Biochemist: The target is the SSB domain of single-stranded DNA-binding protein from Fusobacterium nucleatum subsp. nucleatum.

Target sequence: MNLVVLNGRLTRDPELKFGQSGKAYSRFSIAVDRPFQSSSDKNSQTADFINCVAFGKTAEFIGEYFRKGRKILLNGRLQMSQYESEGKKITTYVVIADSVEFGE

Starting minibinder: SKSAREYIDEAYRLMESLRRGSEPRRILAADAGVLVFLLIEARKAGDRDEIEEAAEEARELGRKARNA

Structure prediction before any mutation:
């Protein structure tokens, strides 16, 4: 099982694109507040920024109804990709949003 | 002219640089992370149109990062 559930806010308006075949995809990132902050670490990050992508009808829904600062509740999956460059392995993860709701 | 490998390397370096910055730059780092993912997947699929589209978005993101 590969399940990710996130509740956060869009950091900016989502990027809705349509591929050559008419396939929709939407790129967005969400800010998810950390549950704990050290008062002694003034440079500590207060939120995590999670890179997300959606495809198809979900992508169209996000592009139409969500804007910067809007709360979003999503469930999806964590997708890994790897690429080797100059003897180094690049590993990246993205959350693929399978279903989204307003996170009010 | 540029290969998908070159685009992936550039987007990855941009992402890593942005992660070390202020909050506006870290927000852009998450956007850059999606572009790295899309470039890697488009290369695996041999989808040249998606490679070029994601690369153009990465260049636009690079310009935004200079102002962030």
């Amino acid at each position: 099982m590969n399940l990710v559930v996130l509740n956060g806010r869009l950091t900016r308006d989502p990027e809705l694109k349509f591929g050559q075949s008419g396939k929709a995809y939407s790129r967005f990132s969400i800010a998810v507040d950390r549950p704990f902050q050290s008062s002694s670490d003034k440079n500590s990050q207060t939120a995590d920024f999670i890179n997300c992508v959606a495809f198809g009808k979900t992508a169209e829904f996000i592009g139409e109804y969500f804007r910067k600062g809007r709360k979003i509740l999503l469930n999806g999956r964590l997708q890994m990709s790897q690429y080797e460059s100059e003897g180094k392995k690049i590993t990246t993860y993205v959350v693929i949003a399978d279903s989204v709701e307003f996170g009010e | 002219s540029k290969s998908a490998r070159e685009y992936i390397d550039e987007a990855y370096r941009l992402m890593e640089s942005l992660r070390r910055g202020s909050e506006p730059r870290r927000i852009l780092a998450a956007d850059a992370g999606v572009l790295v993912f899309l470039l890697i997947e488009a290369r695996k699929a041999g989808d040249r149109d998606e490679i070029e589209e994601a690369a153009e978005e990465a260049r636009e993101l690079g310009r935004k990062a200079r102002n962030a």

All structures and outcomes here are predicted, and none comes from measurement.

What do the binder changes p.Arg5Phe and p.Glu41His do?

Structural biologist: Predicted binding is essentially unchanged, so the starting design remains the current lead. Binder Phe5 still lies against target Tyr83, but trades arginine's salt bridge to target Glu86 for contact with Ser85. Binder His41 loses the hydrogen bond to target Ser81. Neither polar link appears essential.

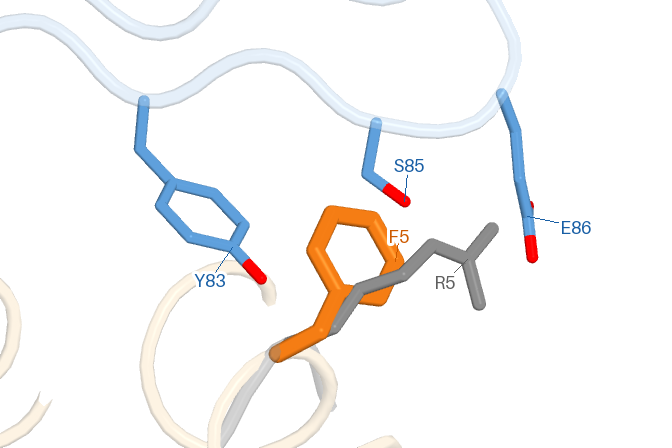
The p.Arg5Phe change, old side chain gray and new orange, with target Tyr83, Ser85 and Glu86 in blue. Throughout, dashed lines are the polar contacts of just the one model drawn; a bond that most other predictions lack is treated as absent in the text.

Biochemist: What about p.Arg26Tyr with p.Asp31Trp?

Structural biologist: They are predicted to destabilize the complex severely. In the current lead, binder Arg26 rests on target Gln45 and Phe49, and binder Asp31 pairs with target Arg12. Losing that charge pair may matter, but this candidate cannot be placed reliably, so its contacts are unknown.

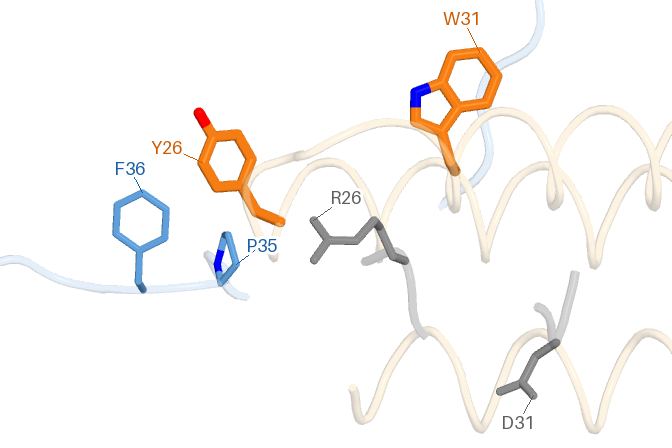
The p.Arg26Tyr and p.Asp31Trp changes, with the old binder overlaid on the new pose and target Pro35 and Phe36 shown.

Biochemist: And p.Ile27Ala with p.Glu53Leu?

Structural biologist: Predicted binding is greatly improved, making this the current lead. Binder Ala27 gives up isoleucine's contacts with target Thr11 and Phe49. Binder Leu53 settles against target Lys17, Phe18 and Tyr25, which glutamate only grazed. A nonpolar side chain plausibly suits that partly aromatic patch, but either change could be responsible.

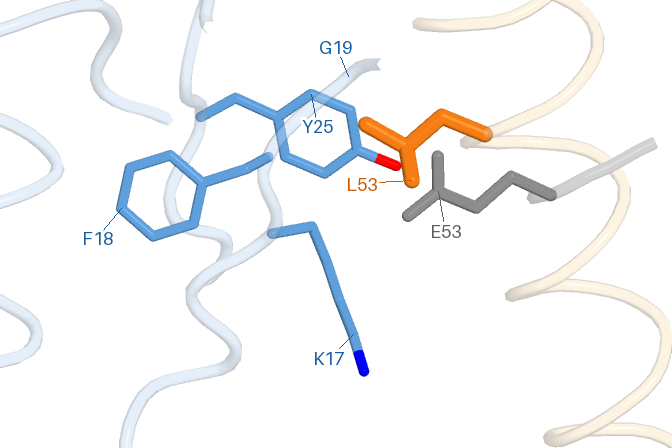
The p.Glu53Leu change beside target Lys17, Phe18, Gly19 and Tyr25.

Biochemist: How do p.Phe37Ile and p.Asp49Glu fare?

Structural biologist: Predicted binding is sharply reduced. Binder Phe37 normally covers target Gln79, Ser81, Val94 and Ile96, while binder Asp49 hydrogen-bonds to the target's Gln20–Ser21 loop. Removing the ring or lengthening the acid could spoil those fits, though there is no trustworthy pose to inspect.

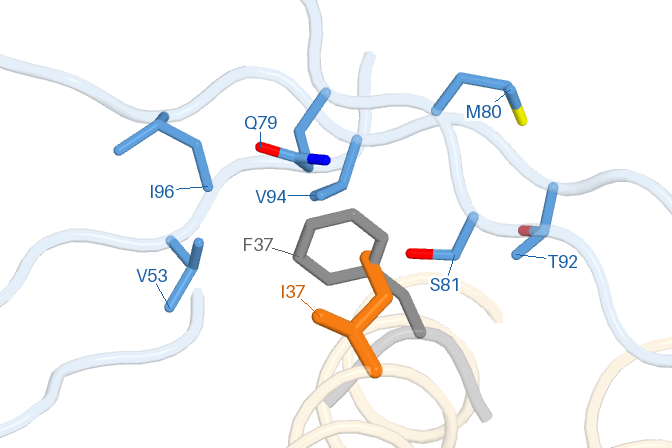
The p.Phe37Ile change amid target Gln79, Ser81, Val94 and Ile96.

Biochemist: What happens with p.Asp31Gln and p.Ile40Met?

Structural biologist: The pair is predicted to be strongly deleterious. Binder Asp31 forms salt bridges with target Arg12 and Arg27 in the current lead, which neutral glutamine cannot do. Binder Ile40 sits against target Ser81 and Tyr83. Lost charge is a plausible cause, but the new placement is too uncertain to tell.

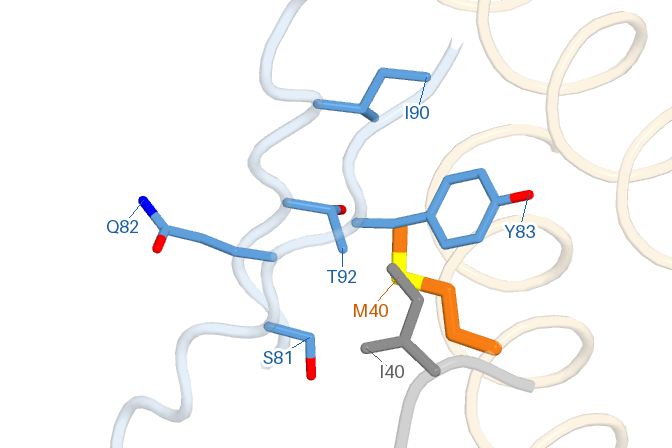
The p.Ile40Met change near target Ser81, Gln82 and Tyr83.

Biochemist: And p.Phe37Leu with p.Ile40Val?

Structural biologist: Predicted binding is greatly reduced. Binder Leu37 reaches target Thr92 and Tyr93 but loses Ile96, and binder Val40 keeps target Tyr83 but loses Ser81. Both side chains shrink, suggesting that hydrophobic character without the right shape is insufficient on these strands.

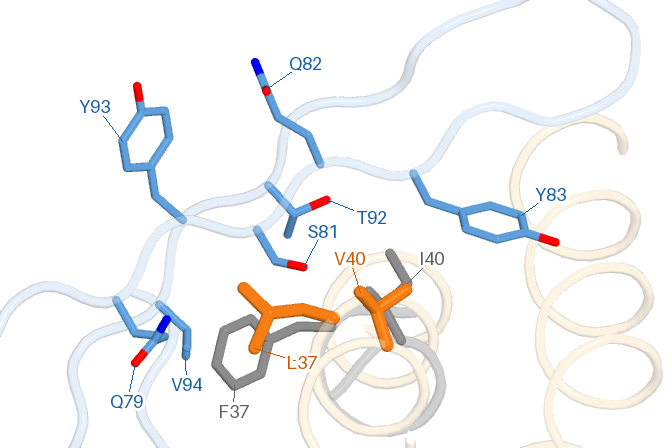
The p.Phe37Leu and p.Ile40Val changes with target Ser81, Tyr83, Thr92 and Val94.

Biochemist: What comes of p.Tyr12Met and p.Ile40His?

Structural biologist: They are predicted to be neutral, and the current lead stays. Binder Met12 keeps tyrosine's contact with target Ile90 and adds Tyr83, while binder His40 only skims target Ser81 through Tyr83. Either close packing at position 40 is dispensable or methionine compensates.

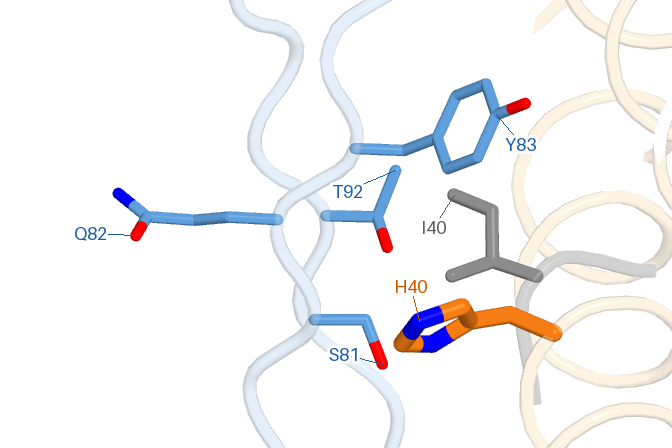
The p.Ile40His change beside target Ser81, Gln82 and Tyr83.

Biochemist: How about p.Glu50Met with p.Glu57Asp?

Structural biologist: This candidate is predicted to stabilize the complex and becomes the current lead. Binder Met50 retains target Tyr25 and adds Lys23. The shorter binder Asp57 keeps its bonds to target Tyr25 and Arg27, gains a salt bridge with Lys17, and no longer sits near the target's negative Glu15. Better charge matching may contribute, alongside the added packing.

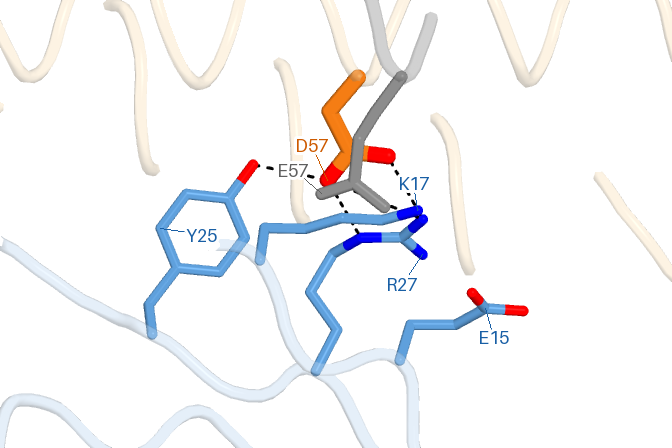
The p.Glu57Asp change among target Glu15, Lys17, Tyr25 and Arg27.

Biochemist: What do p.Glu41Asn and p.Ala54Val do?

Structural biologist: Predicted binding stays about level, so neither is kept. Binder Asn41 preserves the hydrogen bonds to target Gln79 and Ser81, which apparently need no charge. Binder Val54 meets target Tyr25 more fully than alanine, without evident benefit.

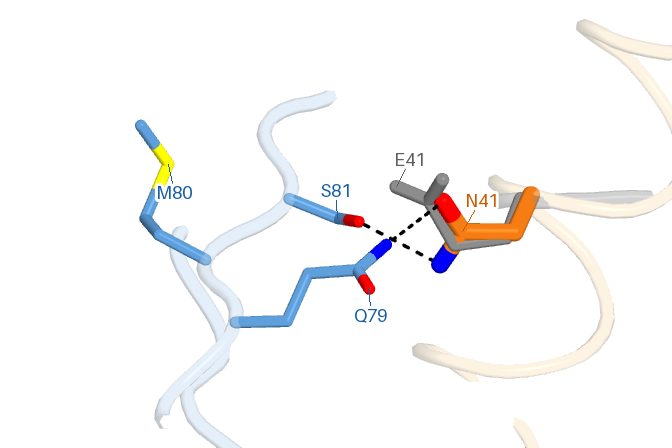
The p.Glu41Asn change near target Gln79, Met80 and Ser81.

Biochemist: And p.Arg5Lys with p.Ile40Leu?

Structural biologist: The predicted effect is neutral, leaving the current lead in place. Binder Lys5 hydrogen-bonds to target Tyr83, whereas arginine bonded to the target's Glu84 backbone. Binder Leu40 touches target Ser81 and Tyr83 just as isoleucine does, consistent with their similar size.

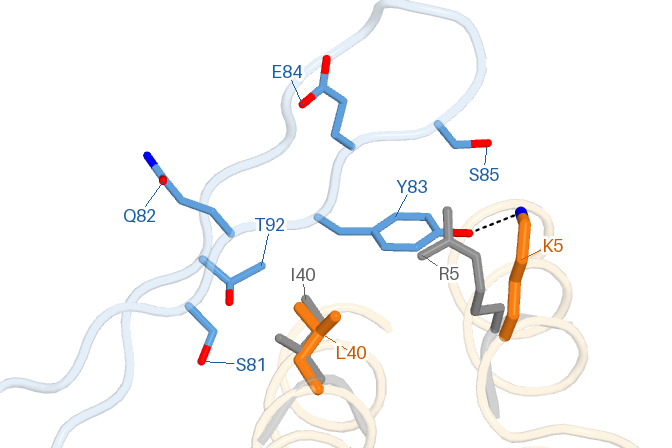
The p.Ile40Leu and p.Arg5Lys changes with target Ser81, Tyr83 and Glu84.

Biochemist: What about p.Leu28Tyr and p.Gly33Leu?

Structural biologist: Predicted binding is slightly improved, and both join the current lead. Binder Tyr28, like leucine, hardly reaches target Arg12. Binder Leu33 supplies a side chain against target Thr92, although binder Val36 loses its contact there. That exchange might explain why the gain is small.

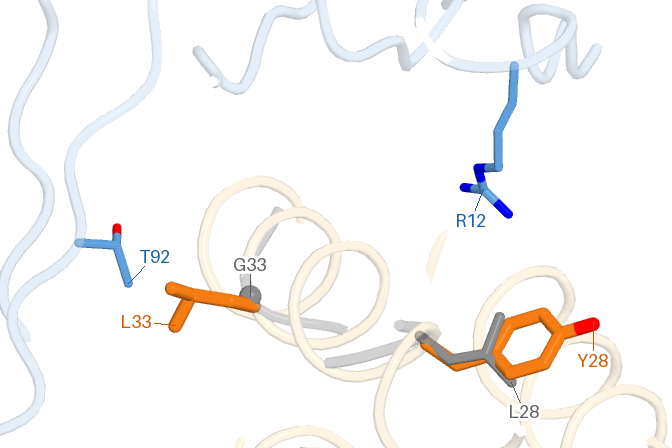
The p.Gly33Leu and p.Leu28Tyr changes with target Arg12 and Thr92.

Biochemist: How do p.Arg5Lys and p.Glu41Asn behave together?

Structural biologist: They leave predicted binding effectively unchanged and are not carried forward. Binder Lys5 reproduces arginine's packing and hydrogen bonding with target Tyr83, and binder Asn41 still bonds to target Gln79 and Ser81.

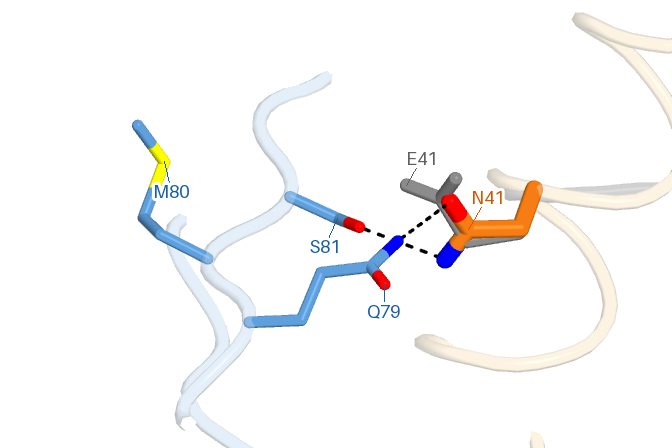
The p.Glu41Asn change beside target Gln79, Met80 and Ser81.

Biochemist: And p.Leu53Ser with p.Lys64Asn?

Structural biologist: This candidate is predicted to be neutral, so the current lead stands. Binder Ser53 loses most of leucine's packing on target Lys17 through Gly19 and Tyr25, and binder Asn64 loses the salt bridge to target Glu15. The contacts don't explain this tolerance, which cautions against crediting Leu53 alone for the earlier gain.

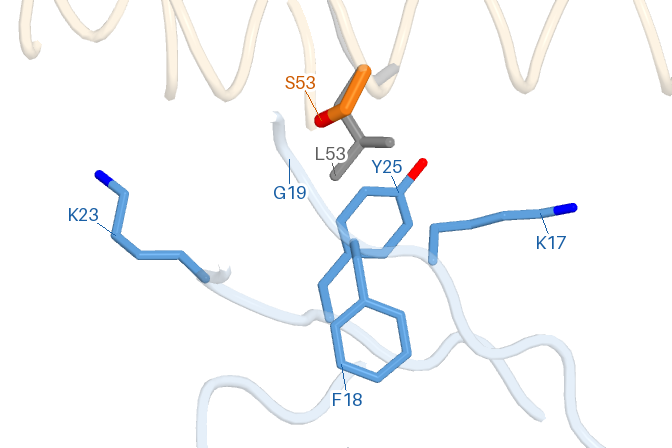
The p.Leu53Ser change near target Lys17, Phe18, Gly19 and Tyr25.

Biochemist: What follows from p.Ile40Leu and p.Ala54Phe?

Structural biologist: Predicted binding is reduced. Binder Leu40 keeps isoleucine's partners. Binder Phe54 presses on target Tyr25, which alanine only brushed, and binder Met50 loses that contact. Since Leu40 and Val54 were each tolerated in other pairs, crowding by the larger ring seems the likelier cause.

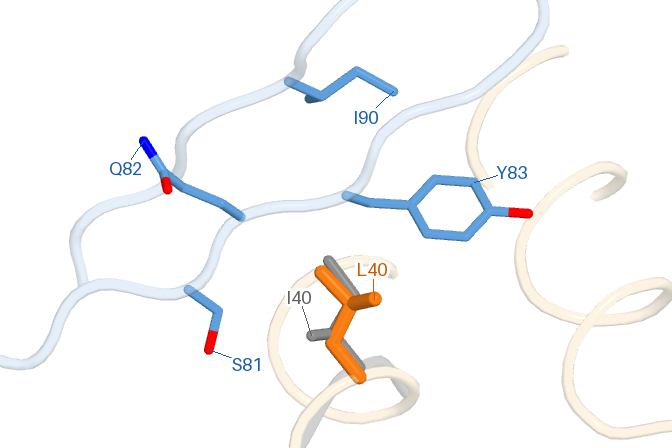
The p.Ile40Leu change with target Ser81, Tyr83 and Ile90.

Biochemist: What about p.Phe37Thr with p.Asp47Tyr?

Structural biologist: They are predicted to destabilize the complex. Binder Thr37 keeps target Val94 and hydrogen-bonds to Thr92, but loses the ring's contacts with target Gln79, Ser81 and Ile96. Binder Tyr47 forfeits aspartate's salt bridge to target Lys23. Either loss could matter.

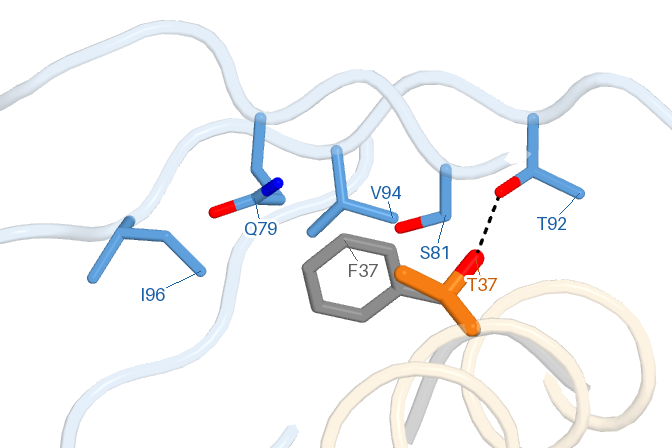
The p.Phe37Thr change amid target Gln79, Ser81, Thr92, Val94 and Ile96.

Biochemist: Which candidate ranks highest overall?

Structural biologist: The one carrying p.Ile27Ala, p.Leu28Tyr, p.Gly33Leu, p.Glu50Met, p.Glu53Leu and p.Glu57Asp. Its predicted binding is greatly improved over the start, and its interface is modelled with confidence.

Final sequence: SKSAREYIDEAYRLMESLRRGSEPRRAYAADALVLVFLLIEARKAGDRDMIELAAEDARELGRKARNA

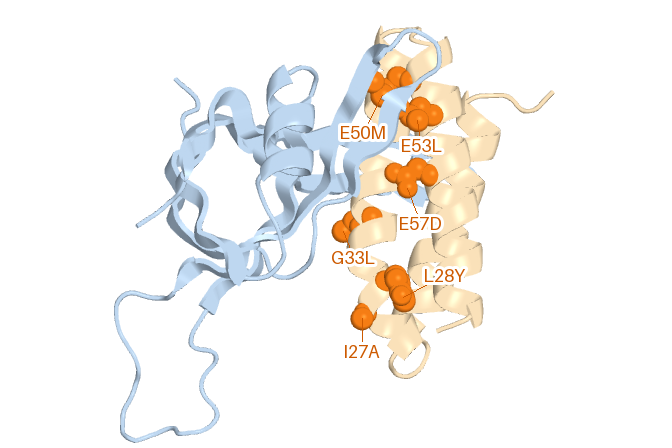
The final complex, target pale blue and binder pale orange, with side chains that differ from the start as orange spheres.

Biochemist: What does this target want from a binder?

Structural biologist: The predictions favor nonpolar packing across its strands, with acids facing its basic residues, although paired changes leave individual contributions uncertain.

On the binder's second helix, they favor aromatic Phe37 over target Val94 and Ile96, and acidic Asp31 beside target Arg12 and Arg27. Every candidate replacing either ranks lower. Binder Leu33 against target Thr92 may add a little.

On the third helix, they favor binder Met50 and Leu53 around target Tyr25, though serine is tolerated at 53. Short acids also suit this side: binder Asp57 by target Lys17 and Arg27, and binder Asp49 at the target's Gln20–Ser21 loop.

Binder positions 5 and 41 are permissive, and 40 accepts leucine or histidine in some combinations. The predictions argue against losing the ring at 37, removing the charge at 31, or putting a bulky aromatic at 54.